# A minibinder against a Cryobacterium phosphohydrolase

The starting design is a 74-residue minibinder that lays its second and third helices against a largely helical patch of a phosphohydrolase from Cryobacterium. All structures and binding effects here are inferred by computation rather than observed.

Target sequence: MTVTTADAYVARAKAIATTAHEGQFDKLGAAYIDHPRRVAERLNDPLEQATAWLHDVLEDSDFTRHDLLEAGIPGGVVAAVSVLTRTDAVSDADYYAGIRANPIALAVKRADIADNLEPWRVEQLDVSVQERLAAKYAAALEALS

Starting binder sequence: SKPARVRELERELAKGPSAETALKLLNEIIKLVLALRKEAKQNGDKASEAGYSKAIAKVILTFAANVEIYEAQQ

A model of the two together, with the target as the first chain:
């Protein structure tokens, strides 16, 4: 590849995520795409950045793993996104075990949790919701350790 | 000298379909074909599902190439 390969696949990941999340909103009514953007911004490695952009794409859209591969997303990124995607076939314990075994997925999941726990986001929610989120993500961080 | 806004508009007019407009159109095509593939899959229409998957692949590659061009212009 004559151009920086990392620049190319990160740009493709961003484009795909932007399409996938168009018209989607978070609990506060902000454009959903802002979440994967912030998660990617916490990370320095291009494989982690591309994974962060894409980490909800398989869950929240009709894009498939094949679509991602055909767009030039590296196989390691597609694998990490797959690990980060919950399915009915994978128990909670197996979900976290898969993430622990995949260094890219692990870094992204930690950044994802960190974005979900940002005080500027959390403090706008009801106190009972804040307490549930704090407990949920404390358990998730424990499972990732 | 011309105001900055006038120069900006002249640059936009000198483009054919703007890179931004091309990206928006490609985005809408991808969304449409994704929806058509989902319907084909739900109906058990494997031939249409495969055809839409091929179409998605082609449009994604064009879309990605245009994103690279657009980003280079920023």
């Amino acid at each position: 590849m004559t151009v920086t390969t990392a620049d190319a696949y990160v740009a493709r990941a961003k484009a795909i995520a932007t399409t996938a999340h168009e018209g989607q909103f978070d609990k506060l009514g902000a454009a959903y795409i802002d979440h994967p953007r912030r998660v990617a911004e916490r990370l320095n490695d291009p494989l982690e950045q591309a994974t962060a952009w894409l980490h909800d794409v398989l869950e929240d859209s009709d894009f498939t793993r094949h679509d991602l591969l055909e767009a030039g997303i590296p196989g390691g990124v597609v694998a990490a996104v797959s690990v980060l995607t919950r399915t009915d076939a994978v128990s909670d314990a197996d979900y976290y075990a898969g993430i622990r075994a995949n260094p890219i997925a692990l870094a992204v999941k930690r950044a994802d949790i960190a974005d979900n726990l940002e005080p500027w986001r959390v403090e706008q929610l009801d106190v009972s919701v804040q307490e549930r989120l704090a407990a949920k993500y404390a358990a998730a961080l424990e499972a990732l350790s | 000298s011309k105001p900055a806004r006038v120069r900006e508009l002249e640059r936009e007019l000198a483009k054919g379909p703007s890179a931004e407009t091309a990206l928006k159109l490609l985005n809408e095509i991808i969304k449409l074909v994704l929806a058509l593939r989902k319907e084909a899959k739900q109906n058990g229409d494997k031939a249409s599902e495969a055809g839409y998957s091929k179409a998605i692949a082609k449009v994604i590659l064009t879309f990605a190439a245009n994103v690279e061009i657009y980003e280079a212009q920023q």

On binder helix 2, Ile30 and Leu34 rest against target Phe63, while Asn27 hydrogen-bonds to target Thr19 and Glu22. Binder Lys31, Arg37 and Lys38 form salt bridges with target Glu22, Asp67 and Asp62, respectively. Helix 3 presents a mostly nonpolar face, running from Ala57, beside target Glu70, to Val67, beside target Ala11. Just beyond it, binder Glu68 pairs with target Arg12.

## Along the target's first helix

How does lysine in place of binder Glu68 alter the interaction with the target? The predicted interaction is diminished, so the starting design remains the running best. The salt bridge to target Arg12 gives way to a contact with target Ala11. A positive side chain so near that arginine is probably unwelcome.

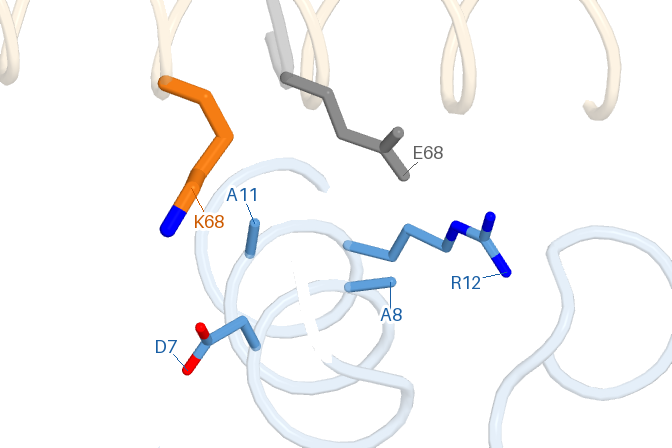
Lysine (orange) in place of binder Glu68 (gray), with target Asp7, Ala8, Ala11 and Arg12 in blue. Dashes in these pictures mark polar contacts in a single prediction; only those that persist from model to model count as bonds in the text.

With asparagine in place of Glu28 and tryptophan in place of Phe63, does the binder retain less affinity than the running best? No, it is predicted to retain about the same, and neither replacement is kept. Binder Glu28 sits near the like charge of target Glu22, whereas asparagine finds no lasting partner. The tryptophan keeps the phenylalanine's contact with target Ala15 and adds Ile16. Both changes look helpful on paper, yet together they bring no evident gain.

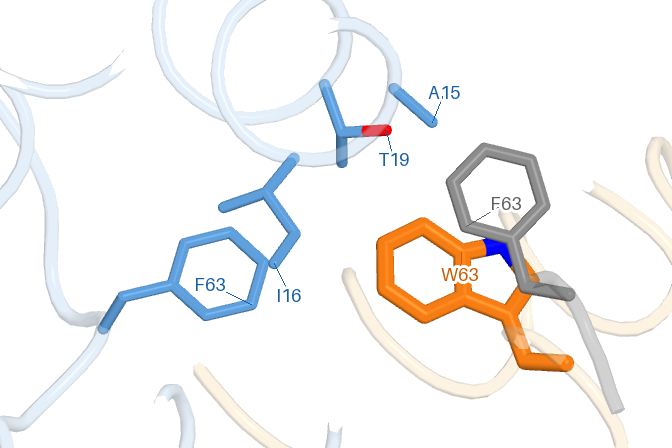
Tryptophan in place of binder Phe63, with target Ala15, Ile16, Thr19 and Phe63.

Is the binder likely to gain or lose affinity with isoleucine in place of Glu68? It is predicted to gain a great deal, and this variant becomes the running best. Isoleucine trades the salt bridge with target Arg12 for packing against Met1, Val3 and Ala11, which suggests that covering this nonpolar patch is worth more than the charge pair. Elsewhere, binder Ile56 reaches target Phe63, binder Ala64 reaches target Ala11, and binder Glu28 no longer lies close to target Glu22.

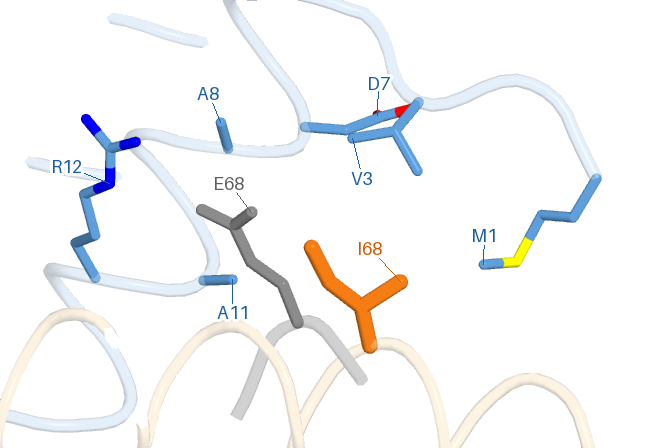
Isoleucine in place of binder Glu68, with target Met1, Val3, Ala11 and Arg12.

Does glycine in place of binder Ala64 weaken binding? Yes, in the prediction it does, and alanine stays. Its methyl group rests on target Ala11 and Arg12, while glycine only grazes Arg12. That arginine gains contacts with binder Ile60 and the backbone of Leu61, but binder Ile56 and Ile60 leave target Phe63, and binder Ile68 leaves target Met1. With these particular neighbours, the rearrangement seems to cost more than it returns.

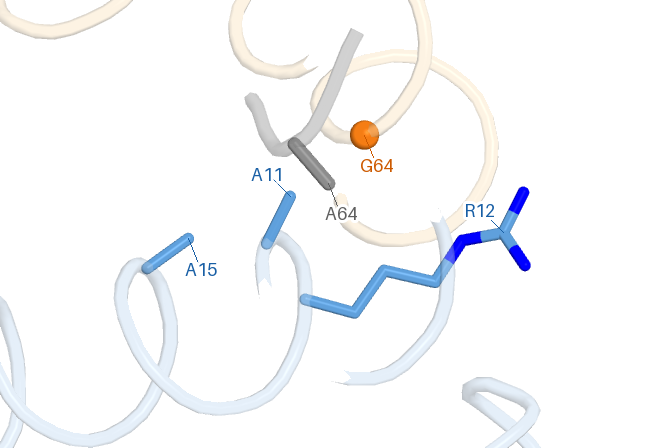
Glycine in place of binder Ala64, with target Ala11, Arg12 and Ala15.

## Around target Phe63

Do glutamate in place of binder Leu34 and methionine in place of Val67 improve or worsen binding? They greatly worsen predicted binding and are set aside. Leu34 lies against target Asp62 and Phe63, and Val67 just brushes target Lys14. The variant sits in a different pose, with the glutamate near the like charge of target Asp88 and the methionine on target Gly75 and Ala79. An acid beside Asp62 plausibly disfavors the original pose, but this round cannot separate the replacements.

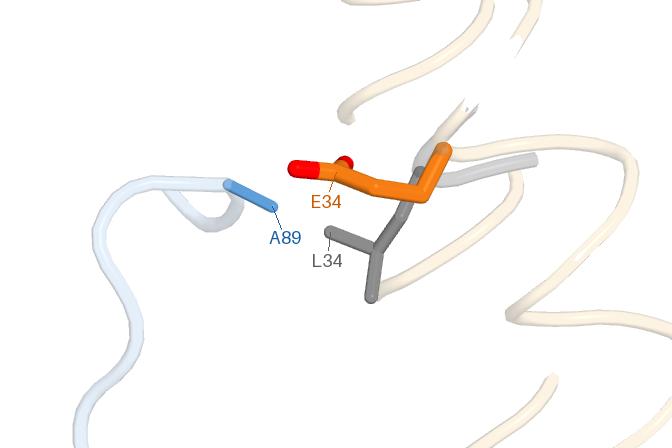
Glutamate in place of binder Leu34, with target Ala89 and the old binder laid onto the new pose.

How do phenylalanine in place of binder Ile60 and leucine in place of Ile68 alter the interaction? The modelled interaction is sharply diminished, so both isoleucines stay. Position 60 still meets target Ala15, Ile16 and Phe63 but loses Ala71, while position 68 keeps target Val3 and Ala11 but loses Met1. Binder Ile56 and Leu61 also come away from target Phe63 and Ala71, respectively. The ring may wedge helix 3 outward, though the leucine could share the blame.

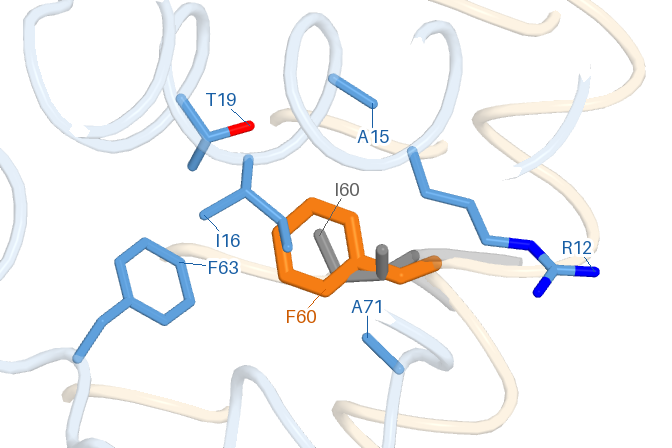
Phenylalanine in place of binder Ile60, with target Ala15, Ile16, Phe63 and Ala71.

With phenylalanine in place of Ile30, does the binder retain less affinity than the running best? Yes, it is predicted to retain far less, and the replacement is dropped. Either side chain reaches from helix 2 to target Thr19 and Phe63, so those contacts alone do not explain the loss. Binder Leu61 leaves target Ala71 and binder Ile60 meets target Arg12, hinting that the extra bulk shifts the neighbouring helix.

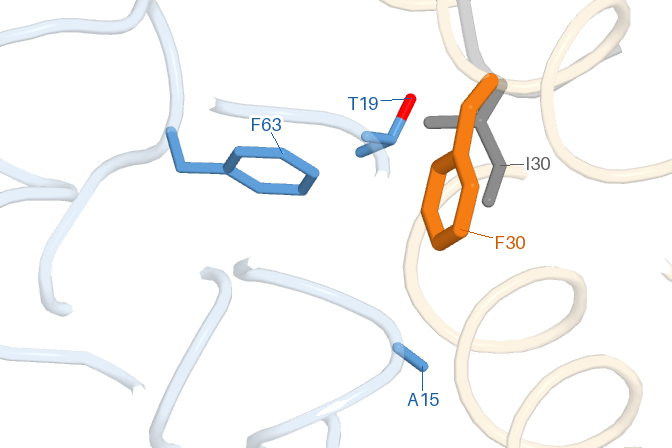
Phenylalanine in place of binder Ile30, with target Ala15, Thr19 and Phe63.

Is valine in place of binder Ile60 likely to raise or lower affinity? It is expected to raise it, and this variant becomes the running best. Isoleucine touches target Ala15, Ile16, Phe63 and Ala71, whereas the shorter valine keeps only Ile16 and Ala71. The space appears tight, so a smaller branched side chain may let helix 3 settle more comfortably even while touching less of the target.

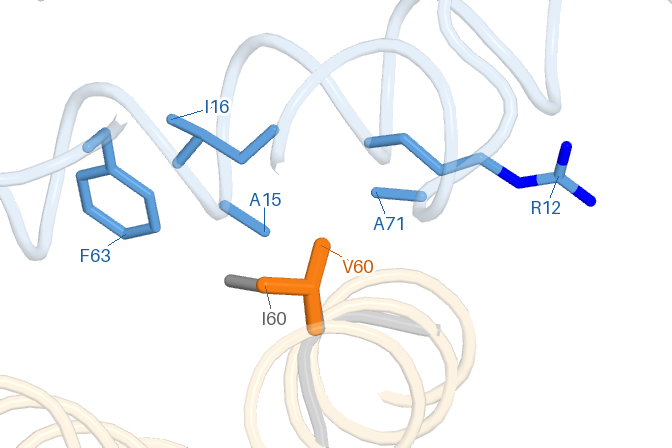
Valine in place of binder Ile60, with target Ala15, Ile16, Phe63 and Ala71.

## The length of binder helix 3

Does aspartate in place of binder Ala72 weaken binding? No, computed binding looks unaffected, and the running best keeps its alanine. Both residues touch target Met1 from near the end of helix 3. At this edge of the interface, the added charge can probably stay in water.

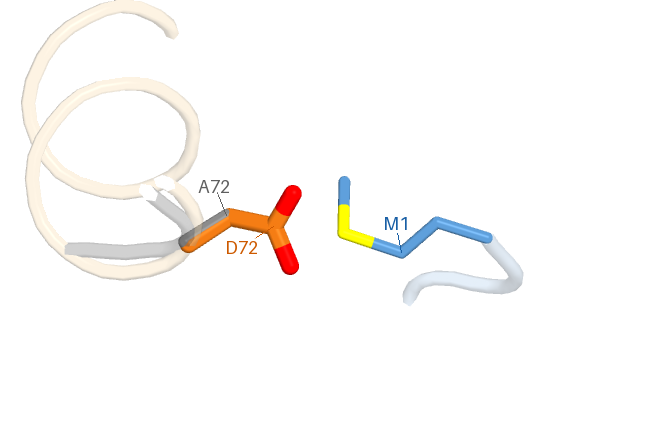
Aspartate in place of binder Ala72, with target Met1.

Does methionine in place of binder Ala57 improve or worsen binding? It worsens predicted binding by a wide margin and is not kept. Alanine rests on target Glu70, and methionine extends to Ala71 as well. Meanwhile, binder Val60 and Leu61 lose that same Ala71, and binder Ile56 loses target Phe63. The long side chain seems to displace its neighbours, at a cost that a hydrogen bond gained between binder Asn27 and target Glu22 does not repay.

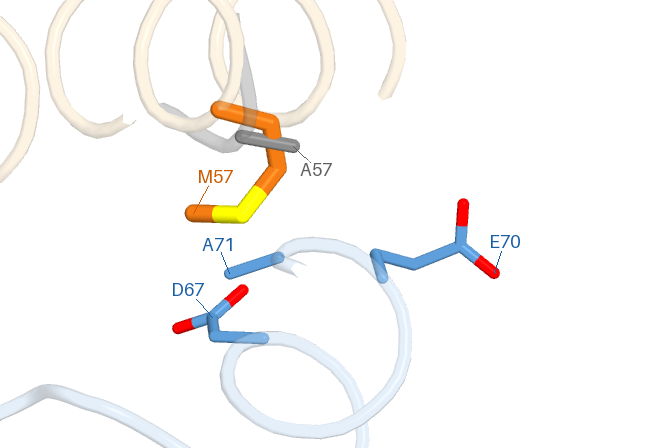
Methionine in place of binder Ala57, with target Asp67, Glu70 and Ala71.

How do isoleucine in place of binder Leu61 and glycine in place of Ala64 alter the interaction? The predicted interaction is enhanced, and both enter the running best. Isoleucine meets target Arg12 and Ala71 just as leucine does. Glycine exchanges alanine's packing against target Ala11 and Arg12 for glancing contact with those residues and Ala15. On helix 2, Asn27 gains a hydrogen bond and Lys31 a salt bridge, both with target Glu22.

Glycine alone lowers predicted affinity in the fourth round, but here it accompanies binder Val60 and Ile61. Its effect may depend on those neighbours, or the isoleucine may outweigh its cost, so neither replacement can take sole credit.

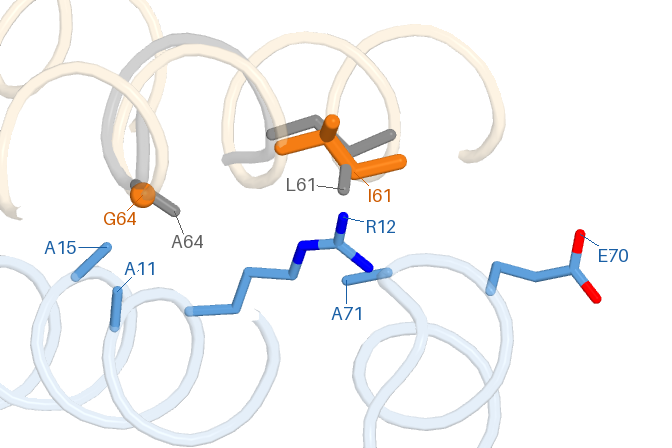
Isoleucine in place of binder Leu61 and glycine in place of Ala64, with target Ala11, Arg12, Ala15 and Ala71.

With phenylalanine in place of Ile68, does the binder retain less affinity than the running best? Yes, its computed affinity is lower, and isoleucine stays. In the running best, Ile68 covers target Val3 and Ala11. The ring reaches target Met1, Val3 and Asp7 but leaves Ala11, and binder Phe63 loses target Thr18. Shape evidently matters on this patch as well as nonpolar character.

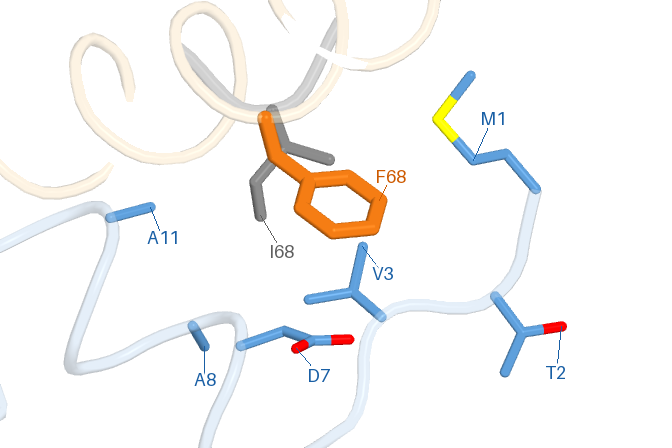
Phenylalanine in place of binder Ile68, with target Met1, Val3, Asp7 and Ala11.

## Beside target Asp62 and Ala15

Is the binder likely to gain or lose affinity with serine in place of Lys38? Likely neither; predicted affinity holds, and the running best stands. Serine gives up the salt bridge to target Asp62 without finding another partner, and binder Glu71 slips off target Lys14. The bridge probably adds little, as is common where water competes for charged groups.

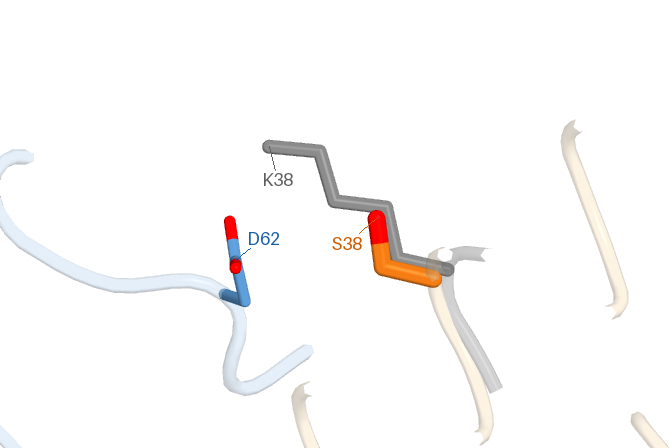
Serine in place of binder Lys38, with target Asp62.

Does tryptophan in place of binder Gly64 weaken binding? Yes, modelled binding falls steeply, and glycine stays. Where glycine skims target Ala11, Arg12 and Ala15, tryptophan presses against Ala8 and Arg12. Binder Ile61 loses target Arg12 and Ala71, and binder Phe63 loses target Thr18. The large ring probably props apart helices that otherwise lie close together.

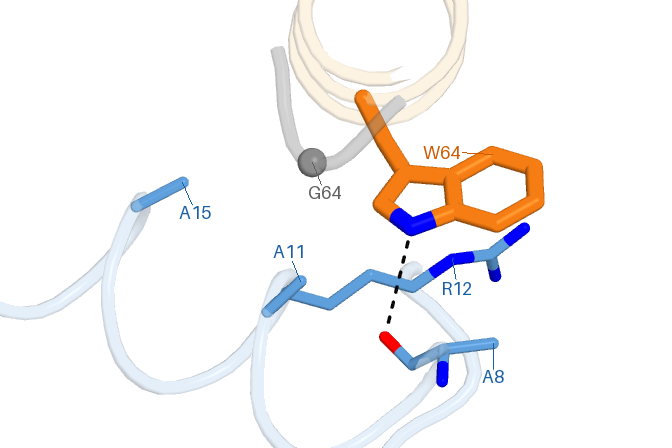
Tryptophan in place of binder Gly64, with target Ala8, Ala11, Arg12 and Ala15.

Does tyrosine in place of binder Phe63 improve or worsen binding? Neither; it looks neutral in the prediction and is not carried forward. The ring still rests on target Ala15 but loses Thr18, and binder Glu71 no longer leans on target Lys14. The contact with Ala15, shared by every aromatic residue tried here, may be enough.

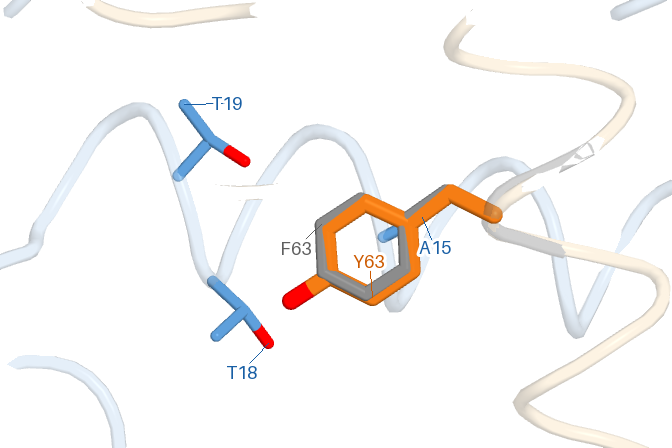
Tyrosine in place of binder Phe63, with target Ala15, Thr18 and Thr19.

How do proline in place of binder Ala57 and tyrosine in place of binder Phe63 alter the interaction? They leave the predicted interaction about the same, and neither is adopted. The tyrosine again keeps target Ala15 without Thr18, and binder Glu71 again comes off target Lys14. Proline adds target Ala71 to alanine's contact with Glu70, as methionine does, but its neighbours keep their packing. Its compactness may explain why it is tolerated, although proline often strains a helix.

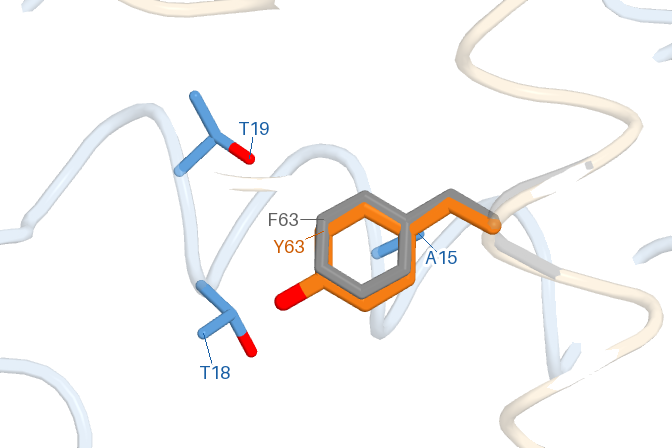
Tyrosine in place of binder Phe63 in the paired variant, with target Ala15, Thr18 and Thr19.

## The whole interface

The best design overall comes from the eleventh round. It carries valine in place of Ile60, isoleucine in place of Leu61, glycine in place of Ala64 and isoleucine in place of Glu68. Its interface is modelled with confidence, and its predicted binding is far better than that of the starting design.

Final binder sequence: SKPARVRELERELAKGPSAETALKLLNEIIKLVLALRKEAKQNGDKASEAGYSKAIAKVVITFGANVIIYEAQQ

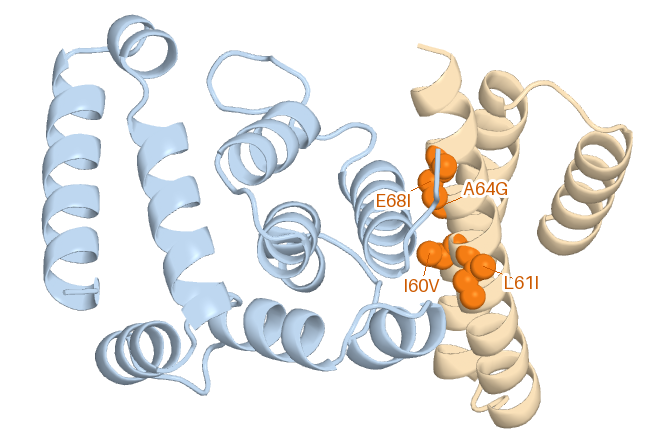
The final complex, with the target pale blue, the binder pale orange and side chains that differ from the start as orange spheres.

The predictions favor a closely fitted nonpolar face on binder helix 3. Isoleucine at 68 covers target Val3 and Ala11, and valine at 60 fits against target Ile16 and Ala71. Isoleucine at 61 and glycine at 64 are supported only as a pair. Position 57 suits a compact residue, while binder position 63 appears to accept different aromatic rings over target Ala15.

On helix 2, the favored designs keep aliphatic Ile30 and Leu34 against target Phe63. They also keep Asn27 and Lys31 facing target Glu22, and Arg37 facing target Asp62 and Asp67, although no round tests these polar residues. Binder positions 38 and 72 look more forgiving.

Above all, the predictions favor avoiding bulk at binder positions 30, 57 and 64, and probably at 60. They also disfavor a charge or a phenylalanine at 68, and possibly an acid at 34, beside target Asp62.